Side-chain replacements in a nanobody modelled against an HTH merR-type domain-containing protein

Target, an HTH merR-type domain-containing protein: MTQTTSSPASAPHSEAHRDGPLPRQRRTYTIGELAKMFEVTNRTIRFYEQEGLLAPERRGQTRIYSEKDRVRLKLTLRGKRLGFSLAEIREVVMMYDAMPDGNRRQLKRLLEILANKRADLEQQLEDIRLMQLDIDDVERRARDVLASLGDEAND

Starting nanobody, numbered sequentially along the chain and not by an antibody scheme: QVQLQESGGGLVQAGGSLRLSCAASGNTYNIDFMGWYRQAPGKEREFVAGILLDMFTLYADSVKGRFTISRDNAKNTVYLQMNSLKPEDTAVYYCAVAYFGGGSPRGAMDYWGQGTQVTVSS

Here is the predicted structure of the unmutated complex.
Amino acid sequence: MTQTTSSPASAPHSEAHRDGPLPRQRRTYTIGELAKMFEVTNRTIRFYEQEGLLAPERRGQTRIYSEKDRVRLKLTLRGKRLGFSLAEIREVVMMYDAMPDGNRRQLKRLLEILANKRADLEQQLEDIRLMQLDIDDVERRARDVLASLGDEAND
Amino acid sequence: QVQLQESGGGLVQAGGSLRLSCAASGNTYNIDFMGWYRQAPGKEREFVAGILLDMFTLYADSVKGRFTISRDNAKNTVYLQMNSLKPEDTAVYYCAVAYFGGGSPRGAMDYWGQGTQVTVSS
């Protein structure tokens, strides 16, 4: 089943550059367009810019975001959803910045990052399961005490 | 929802080139994987090339060095430039997309195009 989202604006063009002048300008975005596209606030986008994850161009007082910035924001939000720290998110974004067409080594590094996060999540699930067992034990002991006190004594 | 339309298939002599296009419409900005698969008569559908997380271009070993995948985000279009074509490249080529967390079975594509025929004569 596909996830339903708001209809986005027209998609940006590819990163490929051609020899000679381009017939049209590269796709750019306002902060409001990016915010709507990814269903986040302008404040969220400005926070990631402050953290160095986005690098908009300034034209007067207006921030103009590139196609690279759209990808950086997408990667950031994917990492946030998976519970990555800001430092982990920065590593993925820097990977994109350094080699936009990744290679086998970069893909293996991404797989290592994901494996570490999966192990972290599995540990969290185990901790929750153990807490549930502790709750069960406390409940059992409490019910035993209640039974030893009798109904009329307690009501 | 995403709709995919392939074009650019046809008949070509061995050693020749074709450029396939896949135009996507609908909710295209959150696509995590977009790429090409192919299916020859009597064979299973196989991966050809794809773009993962807007970061990685991936190729099947059989097409490396001959095929190039690219994306024009302004047109929501992915291209497959196929050079040095061989008769064994003959197949129906399908465009496919996936969203991570999209609800499809693990490893399955969320949407497929209808396919475009590529025929390479010897």
């Amino acid at each position: 089943m596909t996830q339903t989202t708001s209809s986005p604006a027209s998609a940006p063009h590819s990163e490929a550059h051609r020899d000679g002048p381009l017939p049209r300008q590269r796709r750019t975005y306002t902060i409001g367009e990016l915010a709507k596209m990814f269903e986040v606030t302008n404040r969220t986008i400005r926070f990631y810019e402050q953290e160095g994850l986005l690098a908009p161009e300034r034209r007067g007082q207006t921030r103009i975001y590139s196609e690279k910035d759209r990808v950086r924001l997408k990667l950031t939000l994917r990492g946030k959803r998976l519970g990555f720290s800001l430092a982990e998110i920065r590593e993925v974004v820097m990977m994109y910045d350094a080699m936009p067409d990744g290679n086998r080594r970069q893909l293996k590094r991404l797989l290592e990052i994901l494996a570490n996060k999966r192990a972290d999540l599995e540990q969290q699930l185990e901790d929750i399961r153990l807490m549930q067992l502790d709750i069960d034990d406390v409940e059992r002991r409490a019910r035993d005490v209640l039974a030893s006190l009798g109904d009329e004594a307690n009501d | 929802q995403v709709q995919l339309q392939e074009s650019g298939g046809g008949l070509v002599q061995a050693g020749g080139s074709l450029r396939l296009s896949c135009a996507a419409s609908g909710n295209t900005y959150n696509i995590d994987f977009m790429g090409w698969y192919r299916q020859a008569p009597g064979k299973e559908r196989e991966f050809v090339a794809g773009i993962l997380l807007d970061m990685f271009t991936l190729y099947a070993d059989s097409v490396k060095g001959r095929f190039t995948i690219s994306r024009d985000n302004a047109k929501n279009t992915v291209y497959l430039q196929m050079n040095s074509l061989k008769p064994e490249d003959t197949a129906v080529y399908y465009c496919a997309v996936a969203y991570f967390g999209g609800g499809s079975p693990r490893g399955a594509m969320d949407y497929w195009g209808q396919g475009t025929q590529v025929t390479v004569s010897s």

All structures and effects described here were computed, and none was measured by experiment.

1. The replacements p.Ser104Glu and p.Asp110Ile, made together in CDR3 of the starting nanobody, were predicted to be severely damaging. Neither original residue had a steady contact with the target, yet the variant could not be placed on it with confidence. The contacts did not explain this result, and the two changes were not tested separately. The starting design remained the parent sequence.

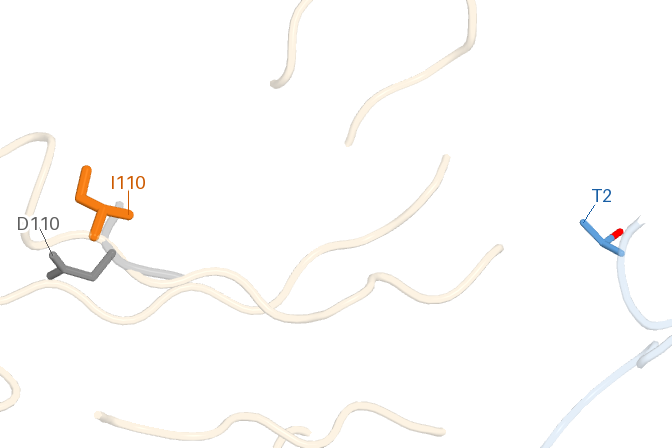
The nanobody replacement p.Asp110Ile is shown with target Thr2, with the old side chain in gray, the new one in orange and target residues in blue, as in all the close-ups. These views use one predicted model apiece and draw its polar contacts as dashes; only those that persist from model to model count as bonds in the text.

2. With p.Leu53Phe in CDR2, predicted binding was greatly reduced. Leu53 had only grazed Val71, Leu75 and Leu110 of the target, a hydrophobic patch that might seem to have room for a larger side chain. With phenylalanine, however, no reliable binding arrangement emerged. The rigid ring may have fitted poorly where the leucine had lain, and the parent sequence was kept.

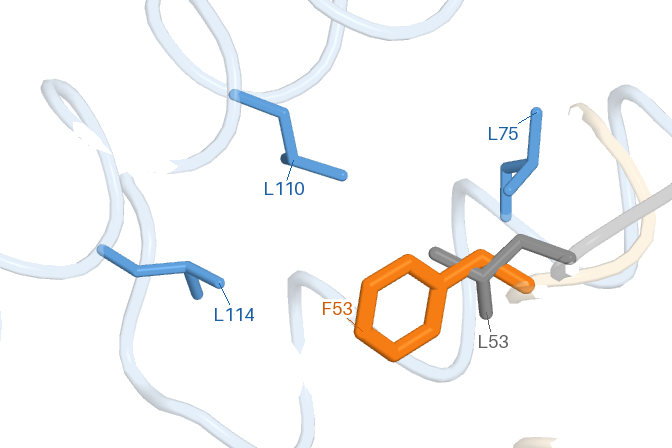
The nanobody replacement p.Leu53Phe is shown with target Leu75, Leu110 and Leu114.

3. A variant combining p.Asp32Glu in CDR1 with p.Leu53Lys in CDR2 was predicted to bind much more weakly. Nanobody Asp32 had formed salt bridges with target Lys74 and Arg78, and the variant had no dependable position on the target. Glutamate preserved the negative charge but carried it one methylene group farther out, while lysine brought a positive charge to the hydrophobic patch beside Leu53. Either change could have been responsible, and neither was retained.

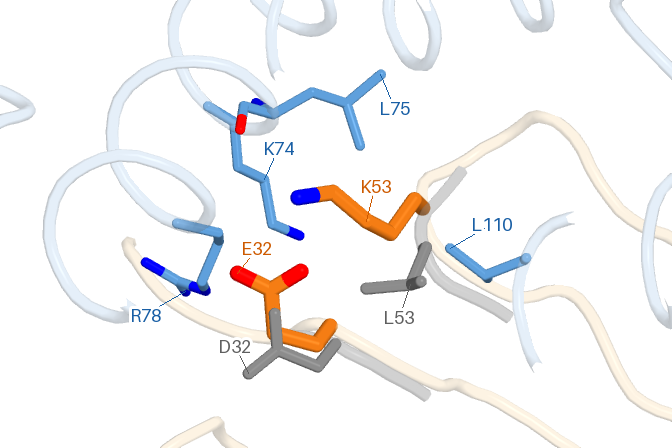
The variant with p.Asp32Glu and p.Leu53Lys is laid onto the parent's pose, with target Lys74, Leu75, Arg78 and Leu110 drawn.

4. The CDR3 replacement p.Gly102Gln was predicted to be tolerated, with binding essentially unchanged. Like the glycine before it, the glutamine made no lasting contact with the target. The nanobody shifted, and its Asp54 lost a salt bridge to target Arg70. The position evidently had room for a side chain, but this polar one found no partner, and the parent sequence stayed as it was.

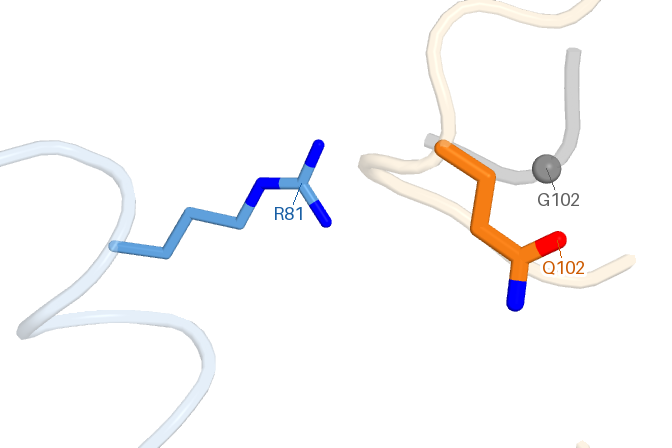
For p.Gly102Gln, the parent nanobody is laid onto the variant's pose, with target Arg81 drawn.

5. The replacement p.Tyr29Ile in CDR1 was expected to reduce affinity. The nanobody's tyrosine had rested against target Met37 and Arg70 and made a backbone hydrogen bond with Arg70, whereas the placement of the isoleucine variant was uncertain. A broad aromatic ring can lie along methionine and arginine side chains, and the shorter, branched isoleucine probably could not cover the same surface. Tyrosine was retained.

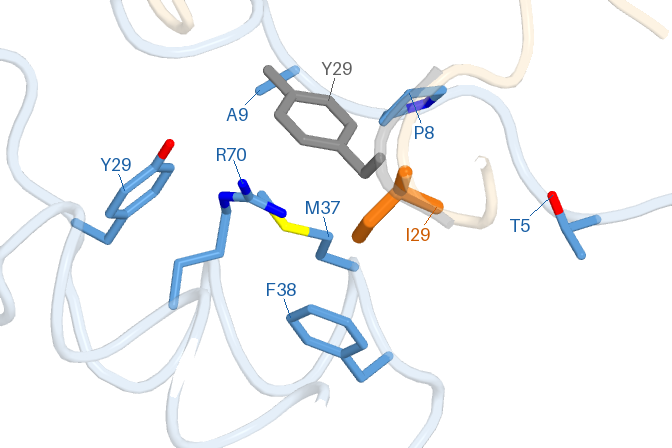
The p.Tyr29Ile variant is laid onto the parent's pose, with target Thr5, Pro8, Ala9, Tyr29, Met37, Phe38 and Arg70 drawn.

6. Two CDR1 replacements, p.Asn27Gln and p.Asp32Thr, were together predicted to be strongly damaging. No trustworthy model of the complex was obtained. Nanobody Asn27 had no regular partner on the target, but Asp32 had paired with Lys74 and Arg78, and an uncharged threonine could not form those salt bridges. Their loss was the more obvious explanation, although a contribution from position 27 could not be excluded. The variant was discarded.

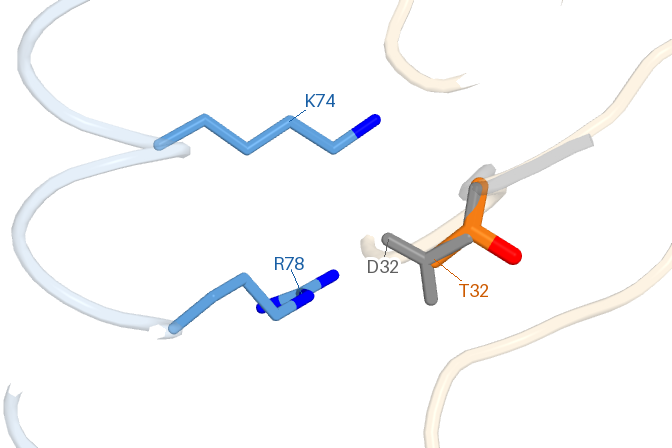
The variant containing p.Asp32Thr is laid onto the parent's pose, with target Lys74 and Arg78 drawn.

7. The CDR3 replacement p.Gly102Leu was predicted to be advantageous. Where glycine had made no steady contact, leucine lay against Arg78 and Leu82 on a target helix, and the nanobody adjusted its position. Arginine is charged at its tip, but the hydrocarbon part of its side chain can form a nonpolar surface together with a nearby leucine. This probably explained why leucine helped at a position where glutamine had not. The variant became the parent sequence.

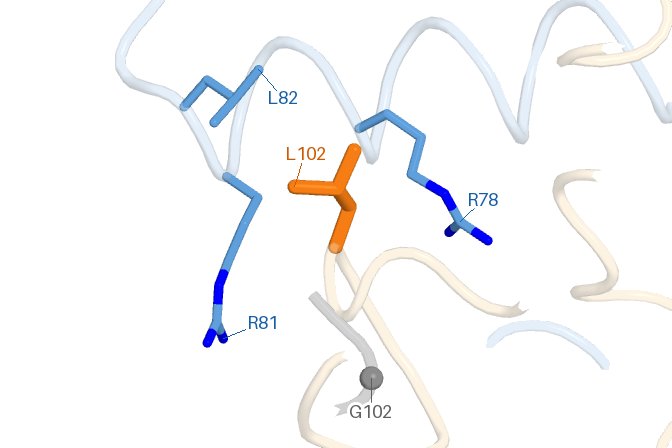
For p.Gly102Leu, the previous nanobody is laid onto the variant's pose, with target Arg78, Arg81 and Leu82 drawn.

8. On this new parent, p.Phe56Ile in CDR2 was expected to reduce affinity sharply. The phenylalanine ring had spanned Gly102 in a target loop and Gln106, Leu107 and Leu110 in the adjoining helix. With isoleucine, the binding arrangement could no longer be predicted reliably. In this sequence, with methionine at nanobody position 55, the smaller side chain apparently did not hold CDR2 in place. The parent sequence was unchanged.

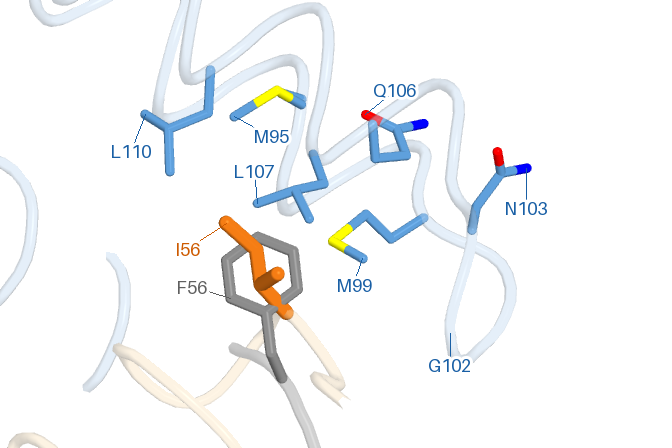
The nanobody replacement p.Phe56Ile is shown with target Met95, Met99, Gly102, Asn103, Gln106, Leu107 and Leu110.

9. When p.Met55Phe and p.Phe56Ile were introduced together, predicted binding was improved. Nanobody Met55 had contacted target Leu75, Val92, Met95 and Tyr96. Phe55 exchanged Val92 for Pro100, kept the other contacts and preserved the hydrogen bond between its backbone and that of target Gly102. Ile56 retained Gln106 and Leu107 and gained Asn103, but did not touch Gly102 or Leu110 as the ring had done. As the nanobody shifted, its CDR1 also gained interactions: Tyr29 made a backbone hydrogen bond with target Lys74, Asn30 added a hydrogen bond to Arg78, and Asp32 settled against the same arginine. This variant differed from the preceding one only at position 55, so phenylalanine there had made Ile56 acceptable, perhaps by supplying an aromatic anchor one residue earlier in the loop. Both replacements were carried into the parent sequence.

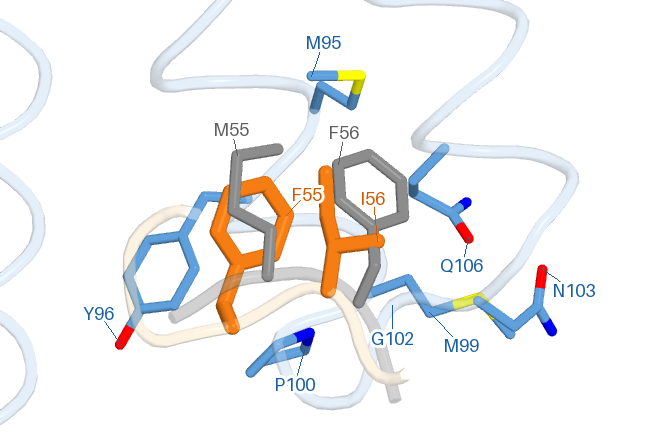
The nanobody replacements p.Met55Phe and p.Phe56Ile are shown with target Met95, Tyr96, Met99, Pro100, Gly102, Asn103 and Gln106.

10. The CDR2 variant p.Asp54Ser was predicted to bind far more weakly than its parent. Asp54 had formed salt bridges with target Arg70 and Lys74 while lying against Val71 and Lys74. Serine was still small and polar, but it had no charge to offer the two basic residues, and the variant found no convincing position on the target. Because this was a single replacement, it gave more direct evidence than the variants at position 32 that this basic surface favored an acidic partner. Aspartate was kept.

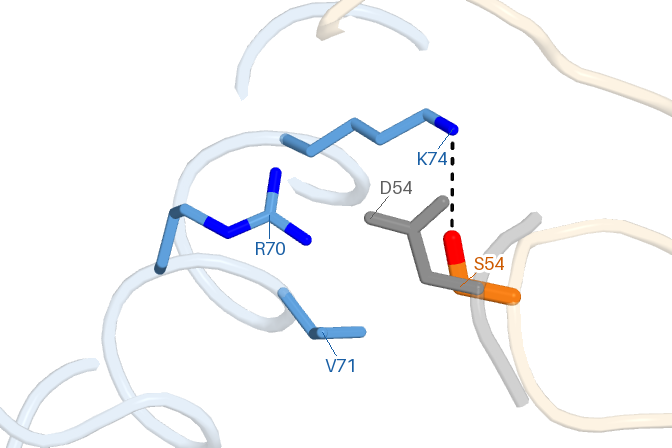
The nanobody replacement p.Asp54Ser is shown with target Arg70, Val71 and Lys74.

11. The combination of p.Leu53Ile in CDR2 and p.Gly101Asn in CDR3 was predicted to be highly damaging. In the parent, Leu53 had been seated against target Leu75 and Gly101 had brushed Arg81, but the geometry of the variant complex was unresolved. Isoleucine branches closer to the backbone than leucine and may have disturbed a close fit. Alternatively, the polar asparagine may have been poorly accommodated in CDR3. The two effects could not be separated, and the pair was rejected.

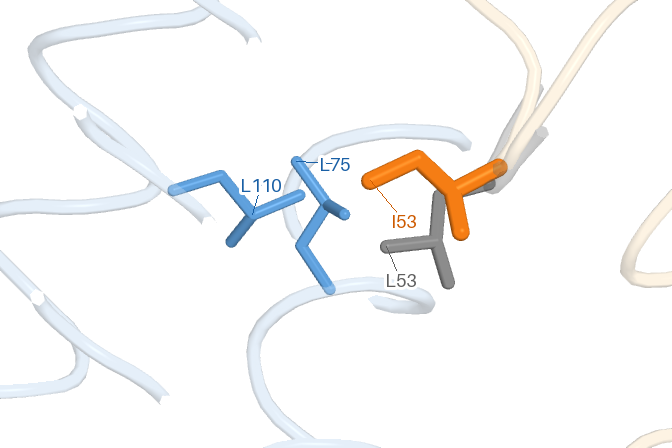
The nanobody replacement p.Leu53Ile is shown with target Leu75 and Leu110.

12. The CDR3 replacement p.Gly101Phe was expected to enhance affinity. Glycine had made only a marginal contact with target Arg81, whereas the ring lay against Arg78, Arg81 and Leu82. Aromatic side chains suit such a surface because they can cover nonpolar atoms and interact favorably with the flat, charged ends of arginines. The nanobody moved, and its Leu102 lost a contact that it had by then made with Arg81, suggesting that Phe101 had taken over this patch from its neighbor. The variant was adopted as the parent sequence.

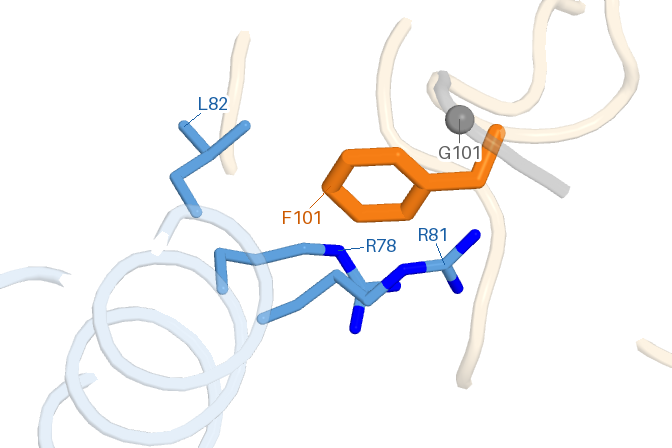
The nanobody replacement p.Gly101Phe is shown with target Arg78, Arg81 and Leu82.

13. With p.Ile56Phe, which restored the original CDR2 residue, predicted binding was reduced. The ring regained target Gly102 and Leu110, kept Gln106 and Leu107, and gave up Asn103. Elsewhere, nanobody Asp32 no longer nestled against target Arg78, nor Asp54 against Lys74. Two adjacent phenylalanines may have prevented the rest of the interface from seating as closely. The preferred residue at position 56 thus seemed to depend on its surroundings, with phenylalanine favored beside Met55 and isoleucine beside Phe55. Ile56 stayed in the parent sequence.

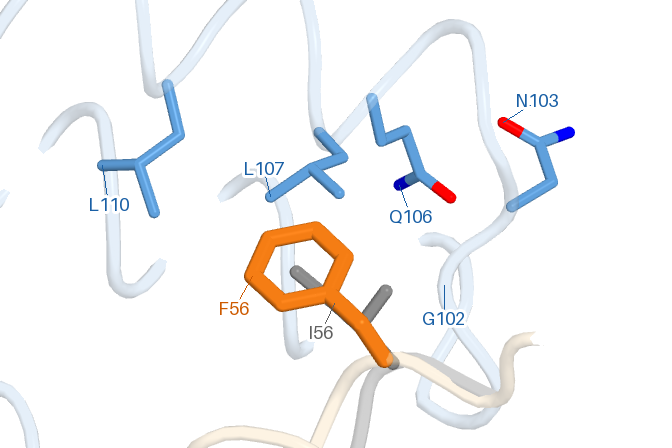
The nanobody replacement p.Ile56Phe is shown with target Gly102, Asn103, Gln106, Leu107 and Leu110.

14. A variant carrying p.Asn30Trp in CDR1 and p.Leu102Gly in CDR3 left predicted binding about the same. Trp30 preserved the backbone hydrogen bond to target Arg78 and added side-chain contacts with Phe38, Lys74, Leu77 and Arg78, but nanobody Tyr29 no longer leaned on target Arg70. Leu102 had no steady contact in this parent, and neither did the glycine that replaced it. Gains and losses may have cancelled, or both replacements may have been nearly neutral. The added contacts brought no net benefit, and the parent sequence was retained.

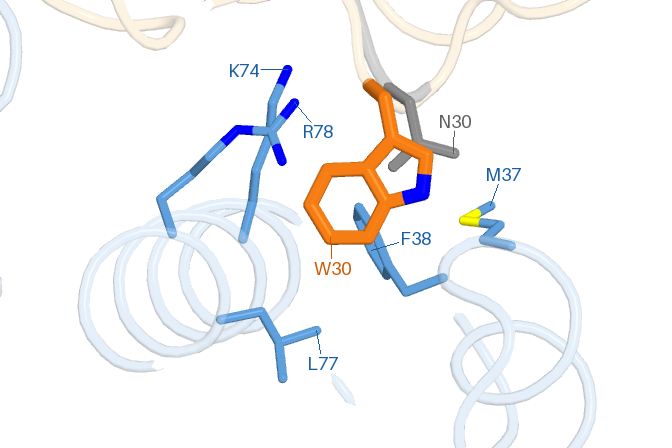
The nanobody replacement p.Asn30Trp is shown with target Met37, Phe38, Lys74, Leu77 and Arg78.

15. The CDR3 replacement p.Phe101Asp was expected to reduce affinity greatly. Aspartate stayed against target Arg81 and formed a salt bridge with it, but the contacts that the ring had made with Arg78 and Leu82 disappeared. An ion pair, which must compete with water, apparently could not make up for the nonpolar surface left uncovered. Nearby arginines were therefore not enough to make this a good site for an acidic residue, and phenylalanine was kept.

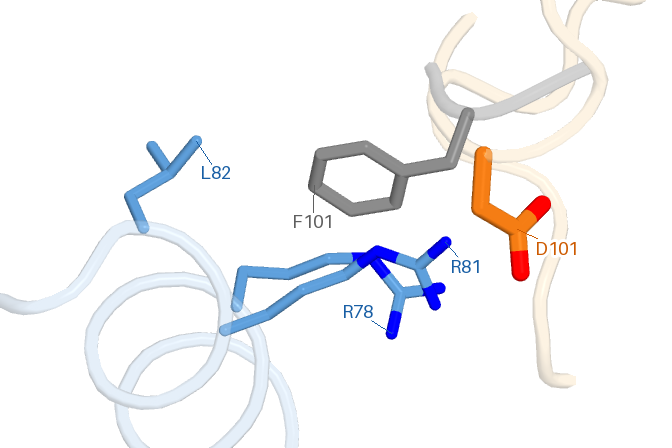
The nanobody replacement p.Phe101Asp is shown with target Arg78, Arg81 and Leu82.

16. With p.Phe101Val at the same CDR3 position, the nanobody was predicted to bind more weakly. Valine held none of the ring's contacts with target Arg78, Arg81 and Leu82, and made no steady ones of its own. It was hydrophobic but presumably too short to reach the helix. The predicted loss was smaller than with aspartate, possibly because valine brought no charge close to the nonpolar patch. The parent sequence again kept Phe101.

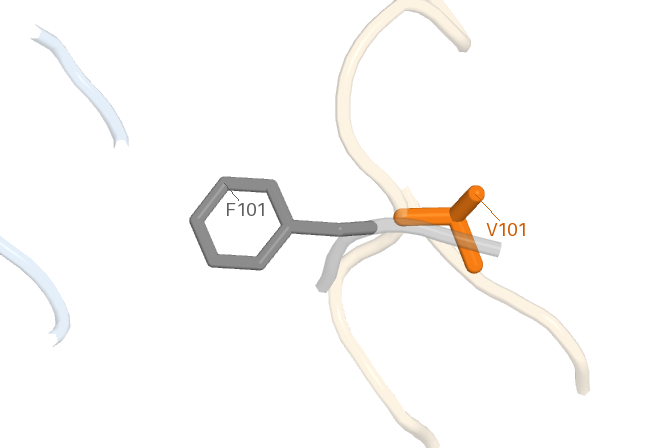
For p.Phe101Val, the parent nanobody is laid onto the variant's pose, with no target residue near enough to be drawn.

The best design overall was the parent sequence established with variant 12: QVQLQESGGGLVQAGGSLRLSCAASGNTYNIDFMGWYRQAPGKEREFVAGILLDFITLYADSVKGRFTISRDNAKNTVYLQMNSLKPEDTAVYYCAVAYFFLGSPRGAMDYWGQGTQVTVSS

It carried p.Met55Phe, p.Phe56Ile, p.Gly101Phe and p.Gly102Leu. It was predicted to bind far more tightly than the starting nanobody, and its interface was modelled with confidence.

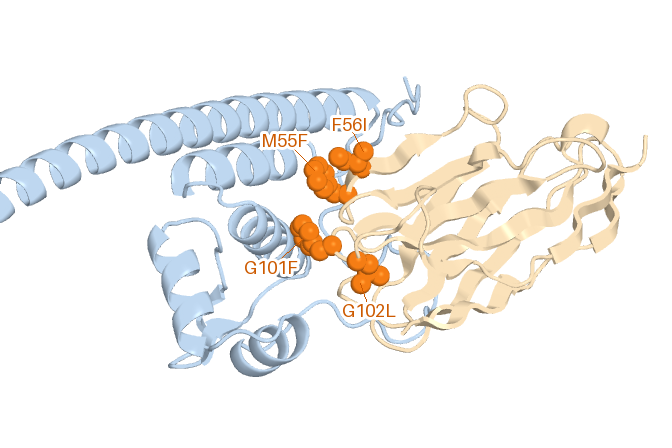
The whole final complex is shown with the target in pale blue, the nanobody in pale orange and the side chains that differ from the start as orange spheres.

Taken together, the predictions favored a binder that met the target's basic helical surface with both acidic and aromatic side chains. The acidic ones were nanobody Asp54, paired with target Arg70 and Lys74, and probably Asp32, paired with Arg78, although Asp32 was never changed alone. The aromatic ones were Tyr29, against target Met37 and Arg70, and Phe101, across Arg78, Arg81 and Leu82. Nanobody Leu102 had helped when introduced, but had no steady contact once Phe101 was present.

On the neighboring, more hydrophobic surface, the predictions favored Leu53 against target Leu75, Phe55 against Leu75, Tyr96 and Pro100, and the smaller Ile56 against Asn103, Gln106 and Leu107. Backbone hydrogen bonds tied CDR1 to target Lys74 and Arg78, and CDR2 to target Gly102. Further contacts, not tested by replacement, joined nanobody Leu58 to target Leu107, Asp61 to Arg104 and Asn73 to Glu67.

The predictions argued against removing the charge at nanobody position 54, exchanging Tyr29 for a shorter aliphatic residue, or placing a short or acidic side chain at position 101. They also disfavored disturbing Leu53, since every variant altered there fared much worse, although only phenylalanine was tested alone. Positions 55 and 56 were best chosen as a pair, with one aromatic ring between them, preferably at 55.